The target is an aminoglycoside phosphotransferase domain-containing protein from Actinosynnema sp. ALI-1.44.

Target sequence: MVHNDFSPHNLLVDTSGTLTGILDFGDVVRTAVVFDLAIALSNLLRADAEDLWAAPLAWLRGYVRVRPVPDEELALLPLLCTARLVQRALIASWRAQRDPARAAYVLSHASRDWATAHAARTGLDTTADRILEVRR

Starting nanobody, numbered sequentially along the chain: QVQLVESGGGLVQAGGSLRLSCAASGITGPFLAMAWYRQDPGKQRALVARILRFGSTKYDDSVKGRFTISRDNAKNTVHLQMNSLKPEDTAVYYCNAEDGTTQPDYWGQGTQVTVSS

Predicted structure:
């Protein structure tokens, strides 16, 4: 298990964005699972899809049948997916500044990540409700 | 033990408004869904409005645009704002809560809404 101390996955926040907790050792293991889920789901999100969340939710439905995930963690996935895409786009933009010869290529990939992040940010609460109903 | 307590029912003239409220006790986290059902004499309870934990709603077609369901997760309360009331809205209204498990739903005792011509 790898612990990343500088990302938001070390912190717990409520729906208003207020810090509500600090992870203990057991929570680090469960938090790493939800971040791995967010990475997997973010890779299935496509801004050009008719339903942005259809493929990710179908995959998640299969996952939770095998490995149960607490509601509080599942509800975070829309935000975590959005954050993951923003992080990836920012890293790409930083790399484009360091390598002008590849900037157009790198920025075109970052542009897709920005578009997907904007699409995923729309309707976060609606998506959270869809995710919580996946187990039914 | 979970309890749902309704309030806000009563007698109102057609075109008027009522606000139903339901408070849950005996639970520490928010329900998956909360809802209002109505029951007419001799009929089964019918969904009027349902709201999920993060605000997604569903309404019976007959009340769309007139009724608004809302919830406060911190207080485990649900409200039904009933505007432009009609005599056919007369019924007993029940609060319902789903906790997202295999447990049966929780129900309140019901509150009478009577809309006069």
């Amino acid at each position: 298990m790898v612990h990343n101390d500088f990302s938001p996955h070390n912190l717990l926040v409520d729906t208003s964005g207020t810090l509500t907790g600090i992870l203990d050792f057991g929570d680090v293991v469960r938090t790493a699972v939800v971040f791995d889920l967010a990475i997997a789901l973010s890779n299935l999100l496509r801004a050009d899809a008719e339903d942005l969340w259809a493929a990710p939710l179908a995959w998640l439905r299969g996952y939770v049948r095998v490995r149960p995930v607490p509601d509080e963690e599942l509800a975070l996935l829309p935000l975590l997916c959005t954050a993951r895409l923003v992080q990836r786009a920012l890293i790409a933009s930083w790399r484009a500044q360091r390598d002008p010869a590849r900037a157009a290529y790198v920025l075109s990939h970052a542009s897709r990540d920005w578009a997907t992040a904007h699409a995923a940010r729309t309707g976060l609460d609606t998506t959270a409700d869809r995710i919580l109903e996946v187990r039914r | 033990q979970v309890q749902l307590v309704e309030s806000g029912g009563g007698l109102v003239q057609a075109g008027g408004s009522l606000r139903l409220s339901c408070a849950a006790s005996g639970i520490t986290g928010p329900f998956l869904a909360m809802a209002w059902y109505r029951q007419d004499p001799g009929k089964q309870r019918a969904l009027v409005a349902r709201i999920l934990r993060f605000g997604s709603t569903k309404y019976d077609d007959s009340v769309k645009g007139r009724f608004t369901i809302s919830r406060d997760n911190a207080k485990n309360t649900v409200h039904l704002q009933m505007n432009s009331l009609k005599p056919e809205d007369t019924a007993v209204y029940y609060c319902n809560a789903e906790d997202g498990t295999t447990q049966p739903d929780y129900w309140g005792q019901g509150t009478q809404v009577t809309v006069s011509s």

Every structure here is computed, as is every verdict on whether a change helps, harms or preserves binding; none is measured.

Step 1 makes two changes to the nanobody, L32->Y in CDR1 and L52->K in CDR2. The predicted effect is negative. In the starting design, L32 rests against the target's L132 and R136, and L52 lies across its D129 and E133. The variant cannot be placed reliably on the target, so its contacts are unknown. Lysine might seem a natural partner for two acidic residues, but any such benefit fails to show in this pair. The starting design remains the incumbent, the best so far.

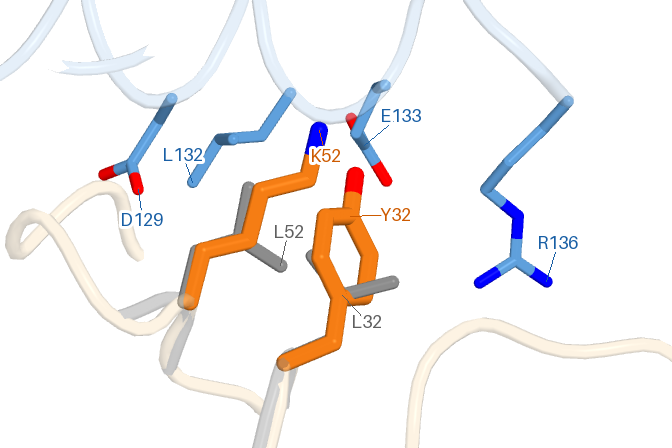
L32->Y and L52->K on the earlier pose, with old side chains in gray, new ones in orange and the target's D129, L132, E133 and R136 in blue. Throughout, dashed lines are the polar contacts of just the one model drawn; the text counts only contacts that most of the models share.

Step 2 tries L32->I and L52->G, and the predicted effect is positive. I32 keeps the contact with the target's R136 but loses L132. G52, having no side chain, gives up E133 and only grazes D129, while the nanobody's S56 gains a contact with the target's T126. Glycine may let CDR2 settle a little differently against the helix, though neither change can be credited alone. Both are carried into the new incumbent.

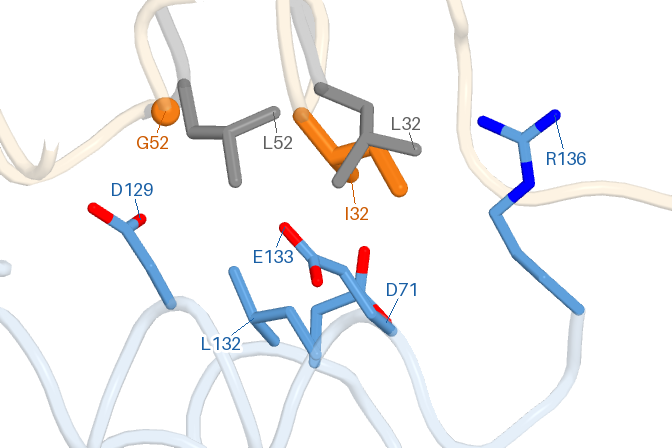
L32->I and L52->G beside the target's D129, L132, E133 and R136.

In step 3, T101->M in CDR3 has a negative predicted effect. T101 has no consistent contact with the target, and the methionine variant yields no trustworthy pose. With no obvious interaction to lose, the contacts do not explain the result. Threonine stays.

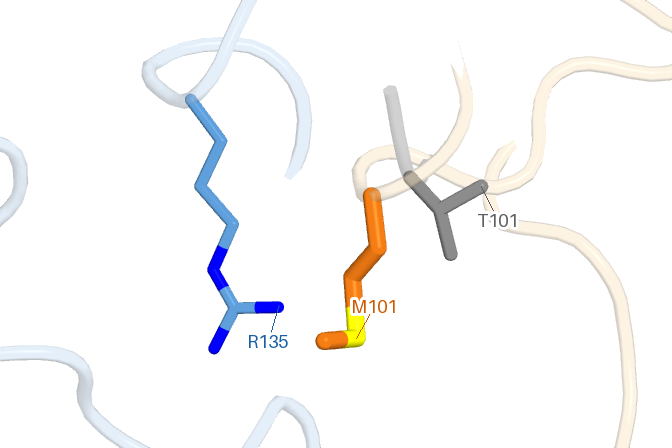
T101->M with the target's R135.

Step 4 changes S56->N in CDR2, and the predicted effect is strongly negative. S56 sits against the target's T126 and D129, hydrogen-bonding to D129 through both backbone and side chain. With asparagine, the binding pose becomes uncertain. An amide can donate hydrogen bonds too, but it is larger and reaches farther than serine's hydroxyl, which probably suits this close arrangement poorly. The change is dropped.

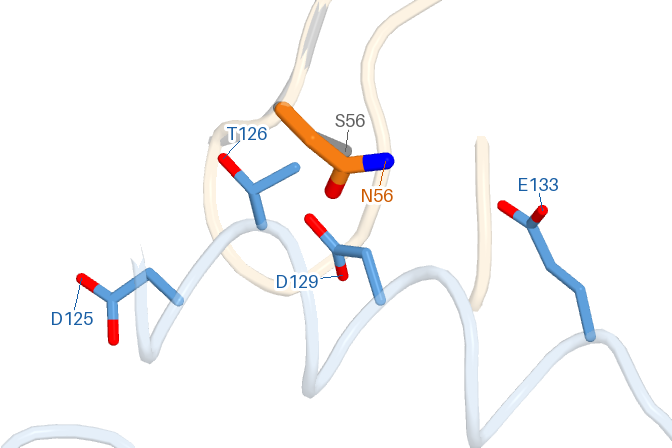
S56->N on the earlier pose, near the target's D125, T126, D129 and E133.

For step 5, D105->N in CDR3, the predicted effect is neutral. In the incumbent, D105 forms a salt bridge with the target's R136. Uncharged N105 makes no lasting contact, and the nanobody's E98 also stops packing against that arginine. The salt bridge therefore seems to contribute little here, as is common for charge pairs exposed to water. The incumbent keeps D105.

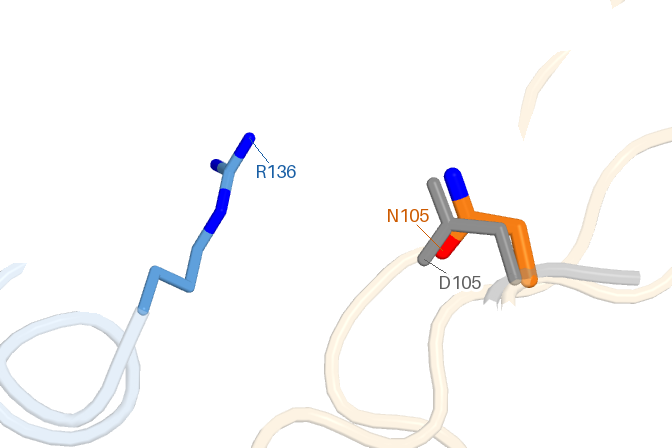
D105->N beside the target's R136.

Step 6 brings F54->L in CDR2, with a large negative predicted effect. F54 lies against the target's A75, D125, A128, D129 and L132, and its backbone hydrogen-bonds to D129. The leucine variant has no dependable pose. Small alanines leave room on a helix surface for a broad, flat ring, and leucine, though also hydrophobic, probably cannot cover the same patch. Phenylalanine is retained.

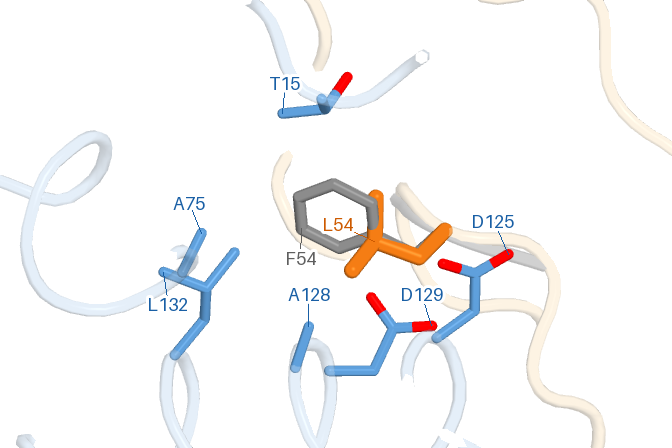
F54->L on the earlier pose, among the target's A75, D125, A128, D129 and L132.

Step 7 pairs I32->K in CDR1 with E98->Q in CDR3. Together their predicted effect is negative. Both original residues touch the target's R136, and E98 also forms a salt bridge with it. No clear pose emerges for the variant. A lysine so near an arginine could be repelled, particularly with a neighboring negative charge removed, but the two contributions cannot be separated. Neither change is kept.

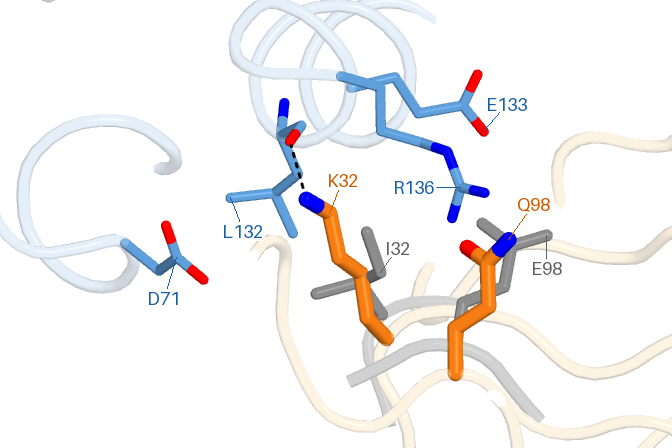
I32->K and E98->Q with the target's D71, L132, E133 and R136.

Step 8 tests F54->I, and the predicted effect is sharply negative. The ring's contacts around the target's A75, A128 and L132 are again at stake, and the variant cannot be positioned with confidence. Since both leucine and isoleucine fall short, this patch appears to need the size and shape of phenylalanine as well as its hydrophobicity. The incumbent stands.

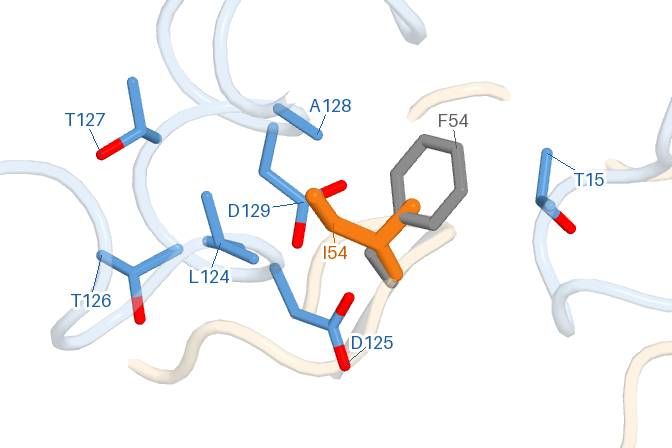
F54->I on the earlier pose, near the target's D125, T126, A128 and D129.

Step 9 combines I32->Y with R53->L in CDR2, for a heavily negative predicted effect. In the incumbent, I32 touches the target's R136, while R53 leans on L132 and makes a backbone hydrogen bond to D129. The variant's placement is unresolved. Leucine removes a positive charge from an acidic neighborhood, and tyrosine may be too bulky at position 32, where it also featured in step 1. Either could be responsible, and both are discarded.

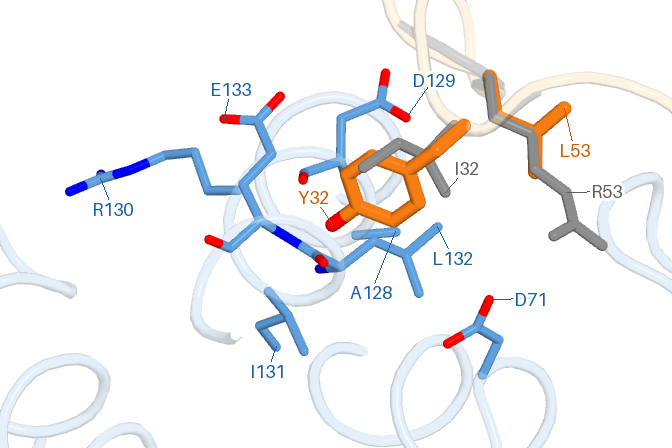
I32->Y and R53->L on the earlier pose, with the target's D71, D129, L132 and E133.

Step 10 makes G52->L and S56->T, and the predicted effect is about nil. L52 recovers its original packing against the target's D129 and E133. T56 preserves both hydrogen bonds to D129 but loses the contact with T126. Unlike asparagine, threonine holds a hydroxyl at the same reach as serine, which plausibly explains why it is tolerated. Leucine is evidently acceptable at position 52 in this pairing, although a gain and a loss could be canceling. The incumbent keeps G52 and S56.

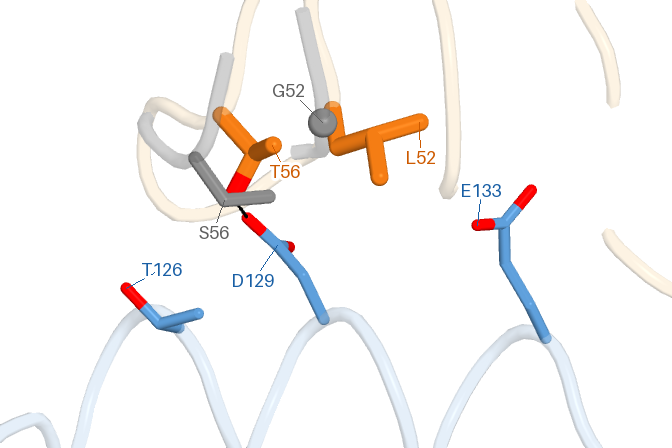
G52->L and S56->T beside the target's T126, D129 and E133.

In step 11, E98->A has a positive predicted effect. The glutamate's salt bridge and packing with the target's R136 give way to a faint touch from alanine. Meanwhile, the nanobody's I32 shifts from R136 to L132 and E133, and its G100 gains a backbone hydrogen bond to the target's R135. The smaller side chain seems to let the loops settle into contacts worth more than the lost charge pair. A98 joins the incumbent.

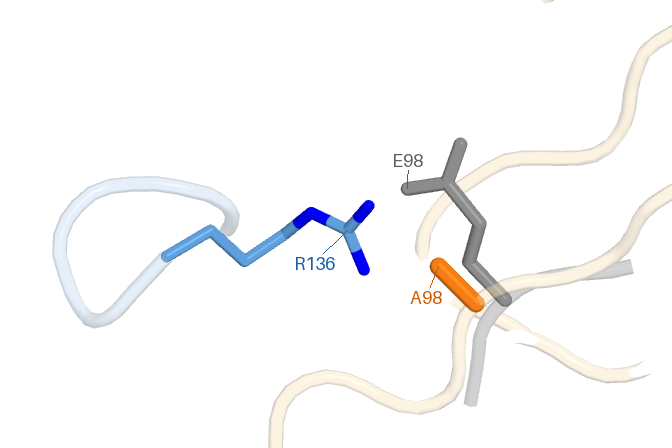
E98->A beside the target's R136.

Step 12 introduces G52->Y and F54->W. The predicted effect is negative by a wide margin. G52 only brushes the target's D129, whereas F54 covers the patch from A75 to L132, and with both enlarged there is no credible pose. Crowding between CDR2 and the helix is a reasonable guess, but the pair does not show how tryptophan would fare alone. The incumbent is unchanged.

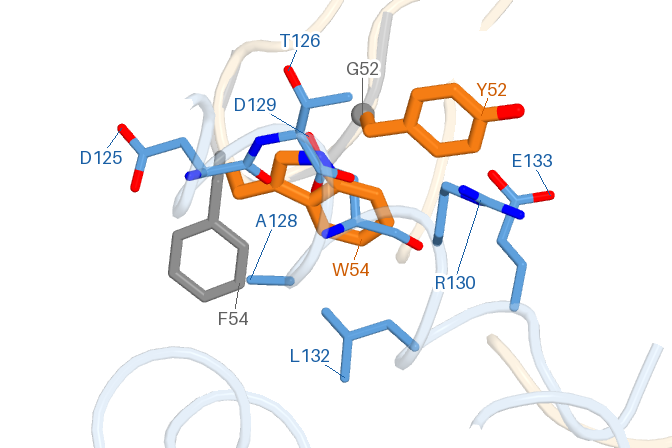
G52->Y and F54->W on the earlier pose, near the target's D125, A128, D129, L132 and E133.

Step 13, G52->R, also has a strongly negative predicted effect. Glycine's slight contact with the target's D129 is replaced by an uncertain pose, despite the acidic residues nearby. Since leucine can fit here, size alone is an incomplete explanation. Arginine may be too long, or its charge may sit badly between the nanobody's own R50 and R53. Glycine stays.

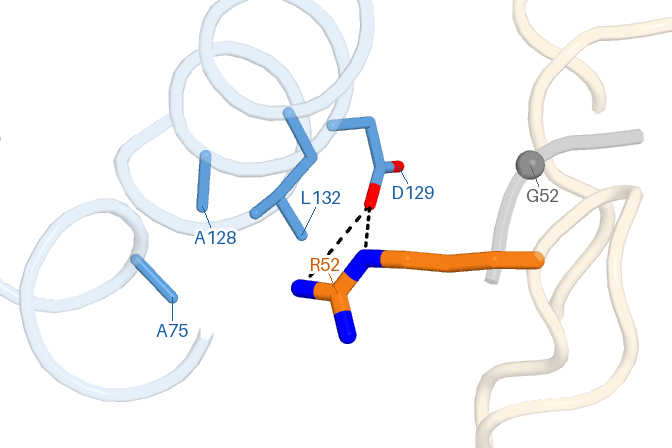
G52->R with the target's A75, A128, D129 and L132.

With P104->A in CDR3, step 14 gives a positive predicted effect. P104 has no regular contact with the target, and A104 only skims R136, but the neighboring Q103 now packs against the target's R135. Proline restricts the backbone, so replacing it may free the loop to bring Q103 into place. The change is carried forward.

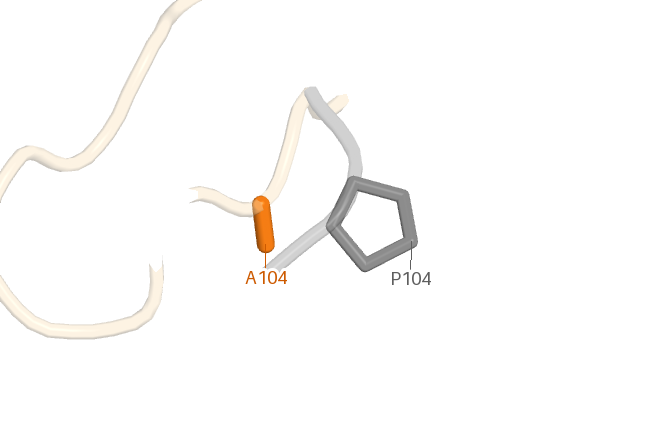
P104->A, with the old nanobody laid onto the new pose and no target residue close enough to be drawn.

Step 15 joins T101->R with D105->Y, and the predicted effect is negative. R101, like the threonine before it, only just reaches the target's D71 and forms no salt bridge. Y105 packs against the target's R136 in place of the aspartate's salt bridge. Losing that bridge was harmless in step 5, albeit in an earlier design, so the contacts offer no firm explanation. Both changes are set aside.

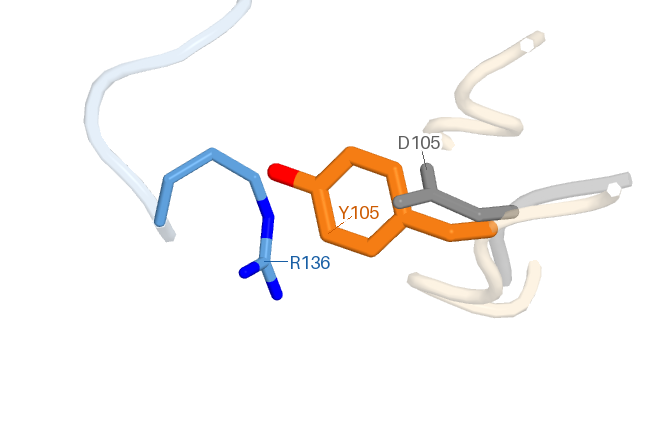
D105->Y beside the target's R136.

The best design overall is the one from step 14, carrying L32->I, L52->G, E98->A and P104->A. Its predicted binding is far better than that of the starting nanobody, and the modelled interface is moderately confident.

Final nanobody: QVQLVESGGGLVQAGGSLRLSCAASGITGPFIAMAWYRQDPGKQRALVARIGRFGSTKYDDSVKGRFTISRDNAKNTVHLQMNSLKPEDTAVYYCNAADGTTQADYWGQGTQVTVSS

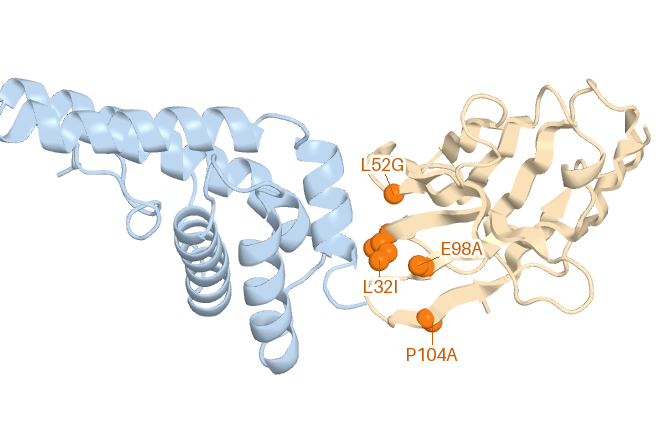
The final complex, with the target in pale blue, the nanobody in pale orange and the side chains that differ from the start as orange spheres.

For this target, the predictions favor an interface built on CDR2 gripping the helix around the target's D129. The nanobody's R53, F54, G55 and S56 all make backbone hydrogen bonds to that aspartate. Position 54 wants a phenylalanine ring over the target's A75, A128 and L132, and position 56 a short hydroxyl side chain, serine or possibly threonine. On the flanks, the nanobody's R50 and R53 form salt bridges with the target's E133 and D71, though neither was changed alone. Position 32 suits an aliphatic residue against L132 and E133, and position 52 accepts glycine or leucine.

In CDR3, the predictions favor alanine at 98 and 104, with G100 and Q103 meeting the target's R135, while the salt bridges to R136 look expendable. They argue against leucine or isoleucine at 54, asparagine at 56, arginine at 52 and methionine at 101. Tyrosine and lysine at 32 or 52 also look unpromising, though that evidence comes only from paired changes.